Designing a minibinder against KdsC

How can a small helical protein hold a surface that mixes greasy side chains, exposed backbone and charges of both signs? That is the problem at this site on KdsC, a 3-deoxy-D-manno-octulosonate 8-phosphate phosphatase from unclassified Gammaproteobacteria. The site joins the target's lysine- and arginine-rich N-terminal segment to a distant stretch of helix and loop.

Target sequence: MALAKTIRRKAGQVRLAVFDVDGVMTDGTILLGDNGAEFKTFNVHDGLGLVMLQQAGIDVAIISSRNSRAVAKRMLDLGIKHVLQGITDKAQALTELMQKLGIEDKATAYVGDDLVDLPAMSRAGLAIAVASARPEVLARADWITTAPGGHGGVREVCEMLLEAQGKLAGRVKKYTG

Starting binder, 72 residues: MTEEEIKDAAENLKQNLARLVARIVAENGDGSGKFTPEQEAIIKAGAARLTKLRAERMNPEEREEFIRLLKQ

Backbone model:
């Protein structure tokens, strides 16, 4: 489906895309083992989407309330340099990240799924929710994915941003010839 | 705004609202089709916010058409 003009305009300005992890890059489940082992399931289609964003010159960051070695490992593998974990005030963390990068609110997208994301979503110029987000989060999003978190929602965001900037066809063409 | 752009804005709003409503129904699927006052407030707030966002660049004539399309 075609993007609305106002959403296309906002997405076209994005230079920083910031993602929550649990419930956005995952389905919100956490598998815990003995001795505190923690496992997360990441979607591989999301991974390529995040790589394509970075190759297109859009900075990618994550802001997570949890501390997880699995998250750190995944972000390292994807080349994501801005990994903020253990964050209790996501809006403050987002503000500090934007200041560090010299990127304005209007050039920032934030993708969330739960109540703790709402302050950061209000700060960002483009507030996005995955389809599986809490109703309160869906109600405050500018744009909502069709796919849930952990099941392609992040990939859908990546493609929407690339399409709005006229960069998706060129990225896809690198694979199809 | 062109008529096509107004239609696009209305369609985006409808899609976002449909996802919001579907999520609320999934959480409270008692089969009654009735929402609690809290659920109704969330839906109304979402509709109001999304309507405002889409309407920001519309003149009165465009807004009237936009509202008409939302009611279809």
């Amino acid at each position: 489906m075609a993007l609305a003009k106002t959403i296309r305009r906002k997405a076209g300005q994005v230079r920083l895309a910031v993602f929550d992890v649990d419930g956005v890059m995952t389905d919100g489940t956490i598998l815990l083992g003995d001795n505190g082992a923690e496992f997360k399931t990441f979607n591989v289609h999301d991974g390529l989407g995040l790589v394509m964003l970075q190759q297109a010159g859009i900075d990618v960051a994550i802001i997570s309330s949890r501390n997880s070695r699995a998250v750190a490992k995944r972000m390292l593998d994807l080349g994501i340099k801005h990994v903020l974990q253990g964050i209790t005030d996501k809006a403050q963390a987002l503000t500090e990240l934007m200041q560090k990068l010299g990127i304005e609110d209007k050039a920032t997208a934030y993708v969330g799924d739960d109540l703790v994301d709402l302050p950061a979503m209000s700060r960002a110029g483009l507030a996005i929710a995955v389809a599986s987000a809490r109703p309160e989060v869906l109600a405050r999003a500018d744009w909502i994915t069709t796919a849930p978190g952990g099941h392609g929602g992040v990939r859908e965001v990546c493609e929407m941003l690339l399409e709005a900037q006229g960069k998706l066809a060129g990225r896809v063409k690198k694979y199809t010839g | 705004m062109t008529e096509e752009e107004i239609k696009d804005a209305a369609e985006n709003l409808k899609q976002n609202l449909a996802r919001l409503v579907a999520r609320i129904v999934a959480e409270n699927g008692d089969g009654s089709g009735k929402f609690t006052p809290e659920q109704e407030a969330i839906i109304k707030a979402g509709a109001a916010r999304l309507t405002k966002l889409r309407a920001e660049r519309m003149n009165p004539e465009e807004r009237e058409e936009f509202i008409r399309l939302l009611k279809q």

All structures and binding outcomes here come from computed models of the complex, not from measurement. Each step edits the best design so far, the incumbent, and is compared with it. Edits are always to the binder.

Problem: Is the predicted effect of N16Y/R49I on affinity enhancing, neutral or detrimental?

Solution: Detrimental, in the prediction. In helix 1, N16 hydrogen-bonds to the backbone of target D142 and rests against I144. In helix 2, R49 bonds to the backbone of target R140 and forms a salt bridge with D142. The variant cannot be placed reliably. Losing these polar anchors may be why, but neither edit can be singled out.

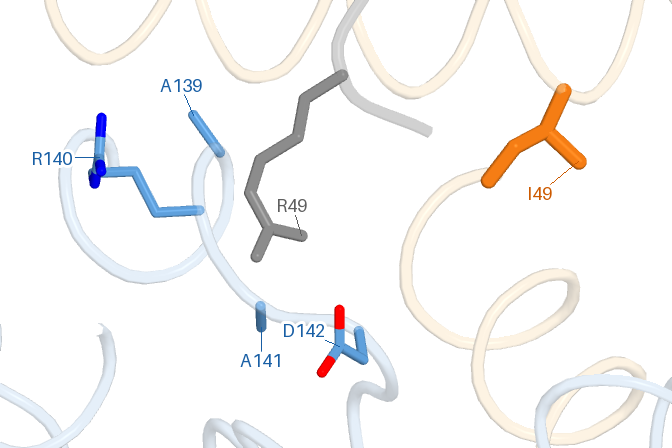
R49I near target R140 and D142, with the variant laid onto the earlier pose, the old side chain gray, the new one orange and target residues blue. Throughout, dashed lines are the polar contacts of just the one model drawn; the text goes by what most predictions agree on, which may be fewer bonds.

Problem: Would you estimate that L50I, in helix 2, improves, impairs or maintains binding?

Solution: It likely maintains it. L50 only grazes target A141 and D142, while I50 meets L138 and A139 in a different pose. The new arrangement offers no predicted advantage, so the starting design stays.

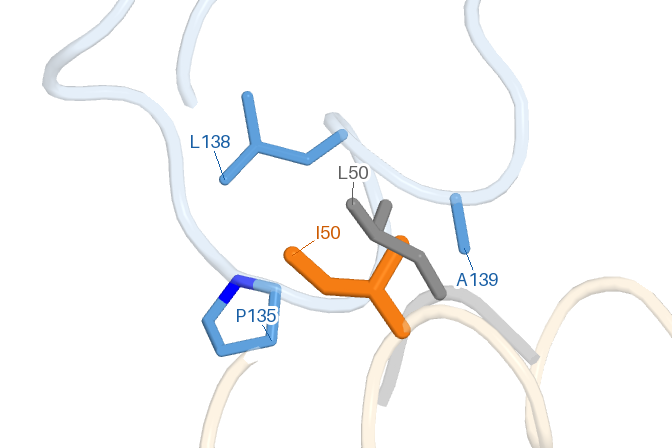
L50I near target P135, L138 and A139, with the old binder laid onto the new pose.

Problem: Is the R54Y variant, altered in helix 2, expected to keep, gain or lose binding?

Solution: It is likely to gain a great deal, and becomes the incumbent. R54 lies against target T6 and I7 and bonds to the D142 backbone. Y54 settles against target A4 and I7. Elsewhere, binder M1 reaches target K5, and binder N12 gains target L3 and the A2 backbone. Uncharged bulk probably suits this nonpolar patch better than a cation, especially in so basic a segment.

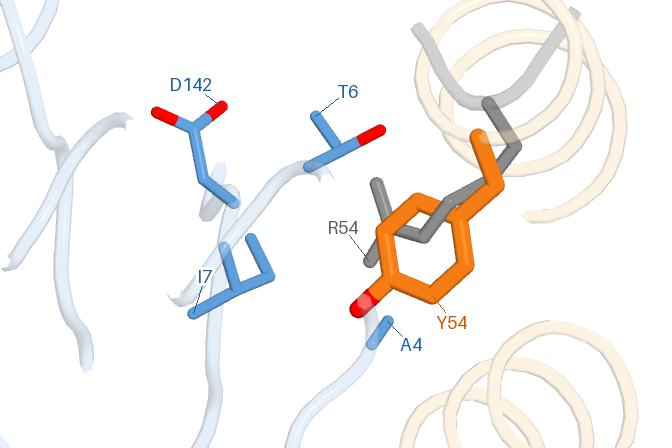
R54Y with target A4, T6, I7 and D142.

Problem: What verdict describes the predicted binding consequence of Q15E/R57D?

Solution: Improvement, so both edits carry forward. Position 15, in helix 1, touches target M1 before and after. In the loop following helix 2, R57 crowds the like charge of target R9, whereas D57 forms a salt bridge with it and a hydrogen bond with T6. Binder E56 also pairs with target K10. Relief of repulsion is a plausible cause, though the edits are not separated.

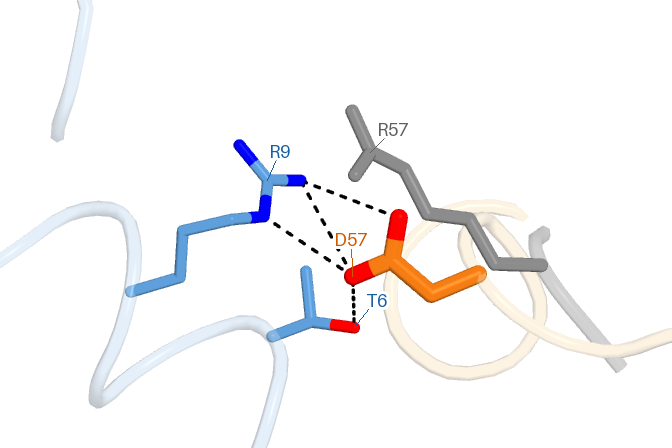
R57D with target T6 and R9.

Problem: Would you classify the modelled effect of D8N, in helix 1, as enhancing, neutral or detrimental?

Solution: Neutral in the model, and it is set aside. D8 skims target A2 and L3, while the amide of N8 hydrogen-bonds to their backbone. However, binder N12 leaves target L3, and Y54 loses a bond it makes to the target's D142 backbone in the incumbent. The changes may cancel.

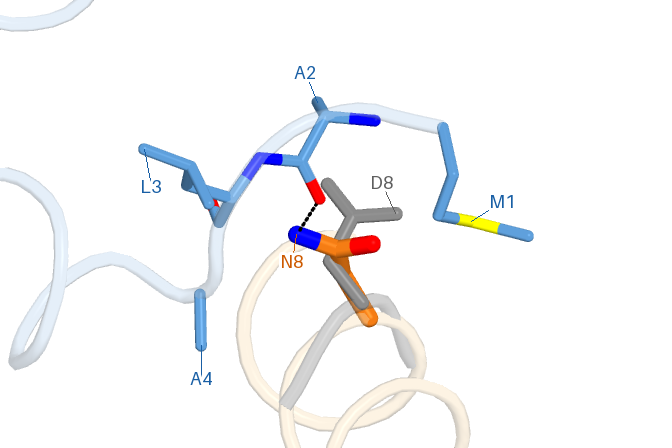
D8N with target M1, A2, L3 and A4.

Problem: By your estimate, does R23F/Y54E/D57E improve, impair or maintain binding?

Solution: It likely impairs it severely, and the incumbent stands. R23, in helix 1, bonds to the backbone of target S132 and A133, which a phenylalanine side chain cannot do. Y54E puts a charge where a ring covers target A4 and I7, and D57E lengthens the acid facing R9. No dependable complex emerges, so the cost cannot be divided among them.

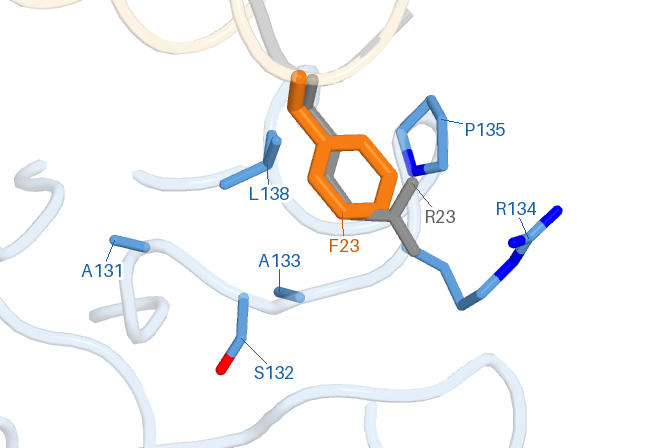
R23F with target S132, A133, R134, P135 and L138.

Problem: Should we expect R23K/Y54H/D57E to keep, gain or lose binding?

Solution: It is likely to keep it, without displacing the incumbent. K23 still bonds to the target's S132 backbone and lies along P135 and L138. H54 holds target I7, and E57 retains the R9 salt bridge. Since D57E is tolerated here, the previous failure more probably stems from R23F, Y54E or both.

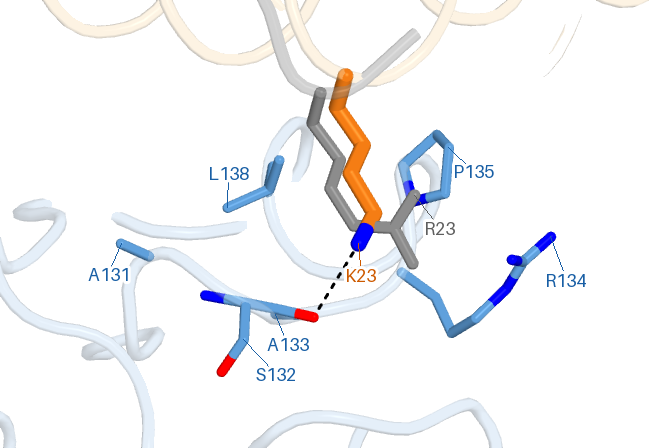
R23K with target S132, A133, R134, P135 and L138.

Problem: What binding consequence is predicted for the loop edit D57N?

Solution: None, and D57 stays. N57 gives up the bond to target T6 and the salt bridge to R9, which it now hardly reaches. Binder E56 loses target K10, while L53 gains T6. Avoiding a positive charge here may matter more than supplying a negative one.

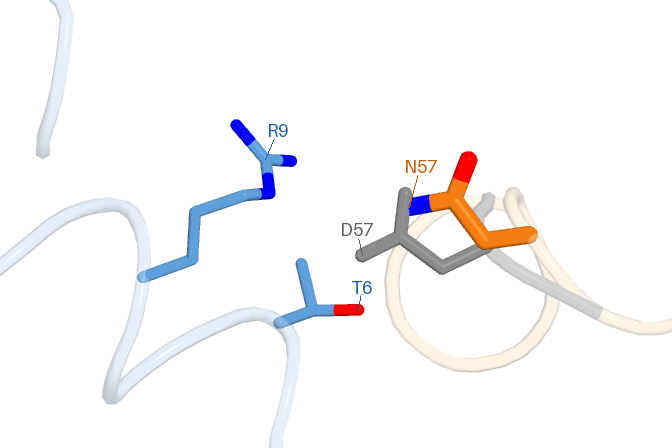
D57N with target T6 and R9.

Problem: Is N12Q/D57E/R63V computed to be enhancing, neutral or detrimental for affinity?

Solution: Neutral, by the computation, so nothing carries forward. In helix 1, Q12 keeps the hold of N12 on target A4 but lets go of A2 and L3. E57 still pairs with target R9. Position 63, in helix 3, has no lasting target contact either way. Conserving the amide and the acid seems sufficient.

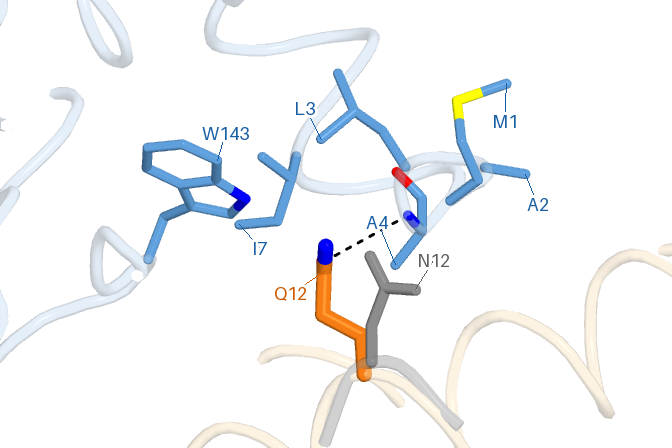
N12Q with target M1, A2, L3 and A4.

Problem: Do you estimate that D8N/N16Q/L53V improves, impairs or maintains binding?

Solution: It likely improves it, making a new incumbent. N8 again bonds to the backbone of target A2 and L3. Q16 keeps the bond that N16 now makes to the target's I144 backbone, and its longer side chain also reaches W143. In helix 2, V53 retains target D142 but loses K10. D8N alone is predicted neutral, so the gain probably involves the other edits or the combination.

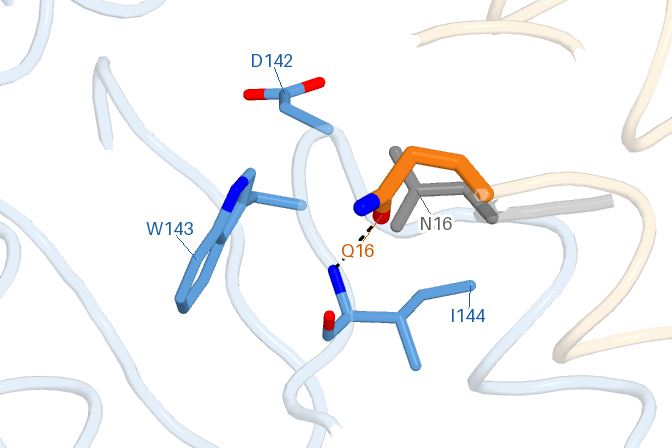
N16Q with target D142, W143 and I144.

Problem: Is binding expected to be kept, gained or lost with Q16I, in helix 1?

Solution: Likely kept, and Q16 remains. Isoleucine cannot make the bond to the target's I144 backbone, but still nestles against W143 and I144. Binder N12 and R49 gain bonds to the backbone of target A4 and A141, respectively. With those adjustments, nonpolar contact appears adequate at position 16.

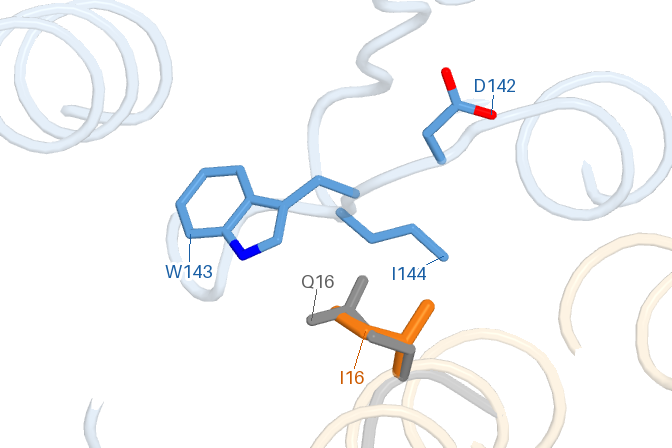
Q16I with target D142, W143 and I144.

Problem: Which verdict sums up the predicted binding consequence of Q16W/L50F?

Solution: Decline, so both edits are dropped. W16 touches target W143 and I144 without the backbone bond. F50 reaches target I144, while binder R19 leaves that residue for the T145 backbone. Q16I tolerates losing the same bond, so crowding by these large rings is a more plausible explanation.

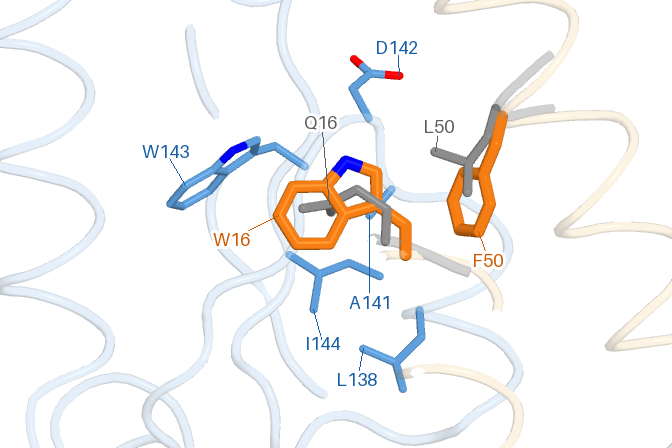
Q16W/L50F with target L138, A141, D142, W143 and I144.

Problem: How would you classify the predicted effect of E15Q/Y54L: enhancing, neutral or detrimental?

Solution: Neutral, as modelled, leaving the incumbent in place. Q15 meets target M1 more fully than E15 does. L54 keeps target I7 while giving up A4 and the D142 backbone bond. This suggests that position 54 needs to cover I7 but need not be aromatic.

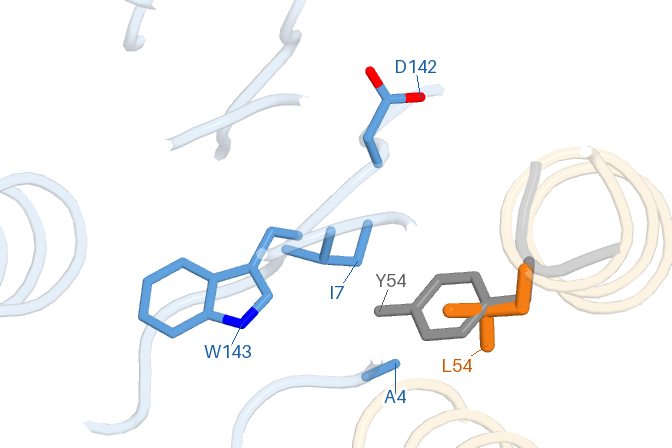
Y54L with target A4, I7, D142 and W143.

Problem: What is your estimate for E11M/L20A/Y54Q: binding improved, impaired or maintained?

Solution: Likely impaired, and badly, so the edits are discarded. In helix 1, M11 loses the faint touch of E11 on target M1. L20 fills the space among target P135, L138 and A139, whereas A20 scarcely reaches L138. Q54 leaves target I7 and just brushes A4. The pose shifts, and binder E5 loses target K5. Weakening both nonpolar anchors is the probable cause, though their shares are unknown.

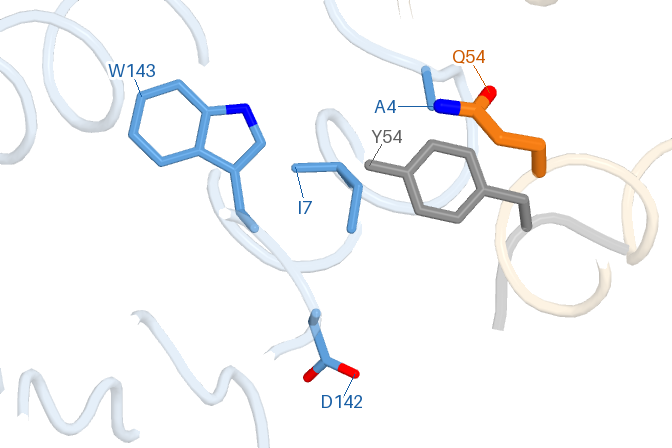
Y54Q with target A4, I7, D142 and W143.

Problem: Would you expect R49W, in helix 2, to keep, gain or lose binding?

Solution: It is likely to keep it, and R49 stays. Like arginine, W49 lies against target R140 and bonds to its backbone. A hydrogen bond to target D142 replaces the salt bridge. A large hydrogen-bond donor apparently serves without a charge, and the earlier isoleucine has no such side-chain donor.

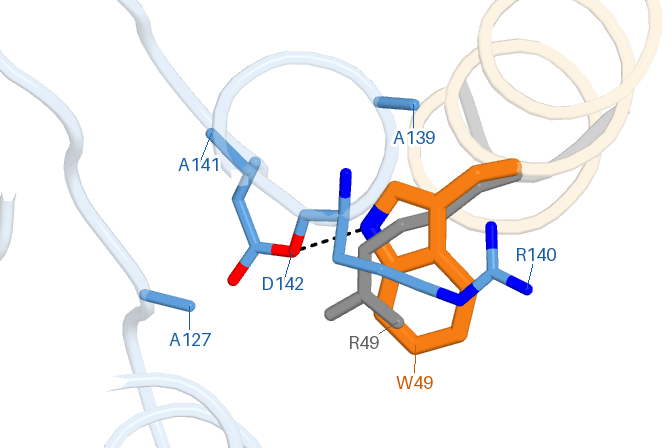
R49W with target A139, R140, A141 and D142.

Problem: Given one word, how would you describe the modelled binding consequence of E27Q/Y54H?

Solution: None, so the incumbent continues. In helix 1, Q27 loses the salt bridge to target R134 but stays against P135. H54 again holds target I7 without A4 or the D142 backbone bond. The lost contacts appear dispensable in this setting.

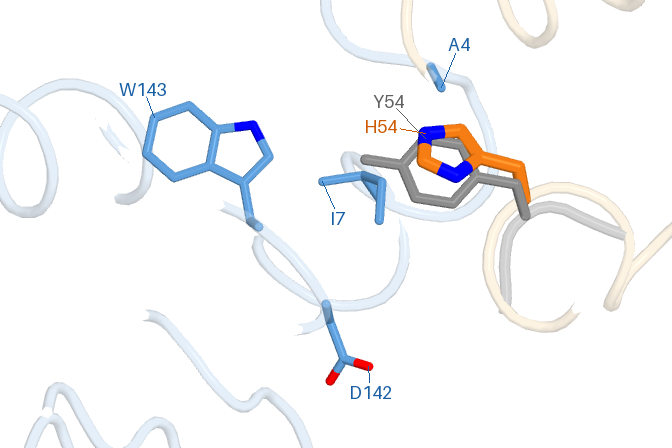
Y54H with target A4, I7, D142 and W143.

Problem: Does E27R/D57W belong with the enhancing, neutral or detrimental changes to predicted affinity?

Solution: The prediction is detrimental, and neither edit is kept. R27 puts a positive charge beside target R134, and binder R23 slips off target P135. W57 leans on target T6 and R9 without the polar bonds. Variants with neutral amides at either position tolerate losing the salt bridge, so the new repulsion or the added bulk is more suspect.

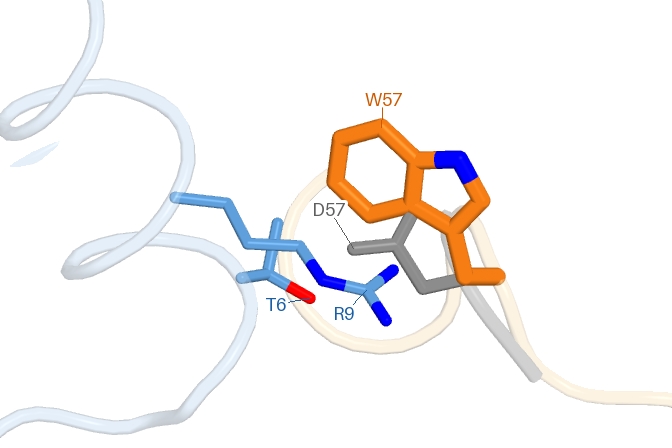
D57W with target T6 and R9.

Problem: Would you judge that E5D/R19K/E56Q improves, impairs or maintains predicted binding?

Solution: It likely maintains it, and the incumbent is retained. In helix 1, D5 preserves the salt bridge to target K5, while K19 keeps the I144 backbone bond and also touches T145. In helix 2, Q56 replaces salt bridges to target R9 and K10 with hydrogen bonds. Each keeps its partners, which may explain the tolerance.

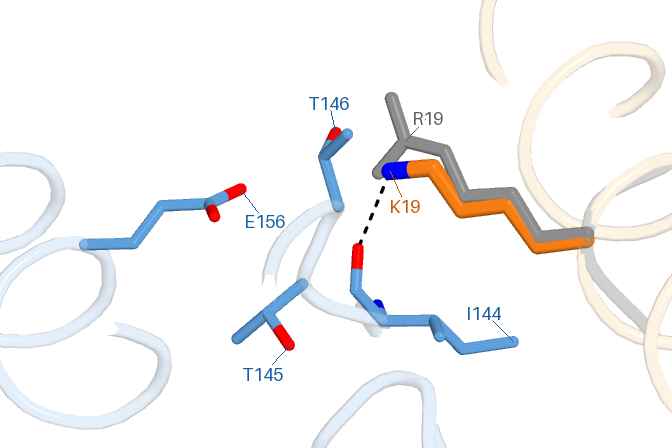
R19K with target I144, T145, T146 and E156.

The best design overall carries D8N/Q15E/N16Q/L53V/R54Y/R57D. It is predicted to bind far better than the start, with a confidently modelled interface.

Final binder: MTEEEIKNAAENLKEQLARLVARIVAENGDGSGKFTPEQEAIIKAGAARLTKVYAEDMNPEEREEFIRLLKQ

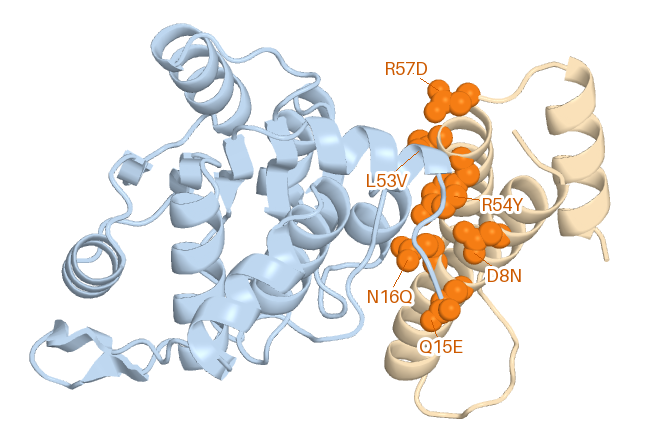
The whole final complex, with the target pale blue, the binder pale orange and side chains that differ from the start as orange spheres.

What does this target want? The predictions favor nonpolar cover in two places. Binder L20, I24 and I42 gather around target P135, with L20 extending to L138 and A139. Position 54 covers target I7, where tyrosine brings a large predicted gain over arginine, and variants with leucine or histidine do about as well.

Around these patches, the models favor hydrogen-bond donors facing exposed target backbone: amides at binder 8 and 12, arginine or lysine at 19 and 23, and arginine or tryptophan at 49. Binder 16 takes glutamine or isoleucine against target W143 and I144. Acids at binder 5, 27, 56 and 57 complement the target's basic residues, although neutral amides are tolerated at the last three.

The predictions disfavor arginine at binder 54. With less certainty, because the edits come in groups, they also argue against arginine at 27 or 57, tryptophan at 57, large rings at 16 and 50, alanine at 20, glutamate or glutamine at 54, and side chains that cannot donate hydrogen bonds at 23 or 49.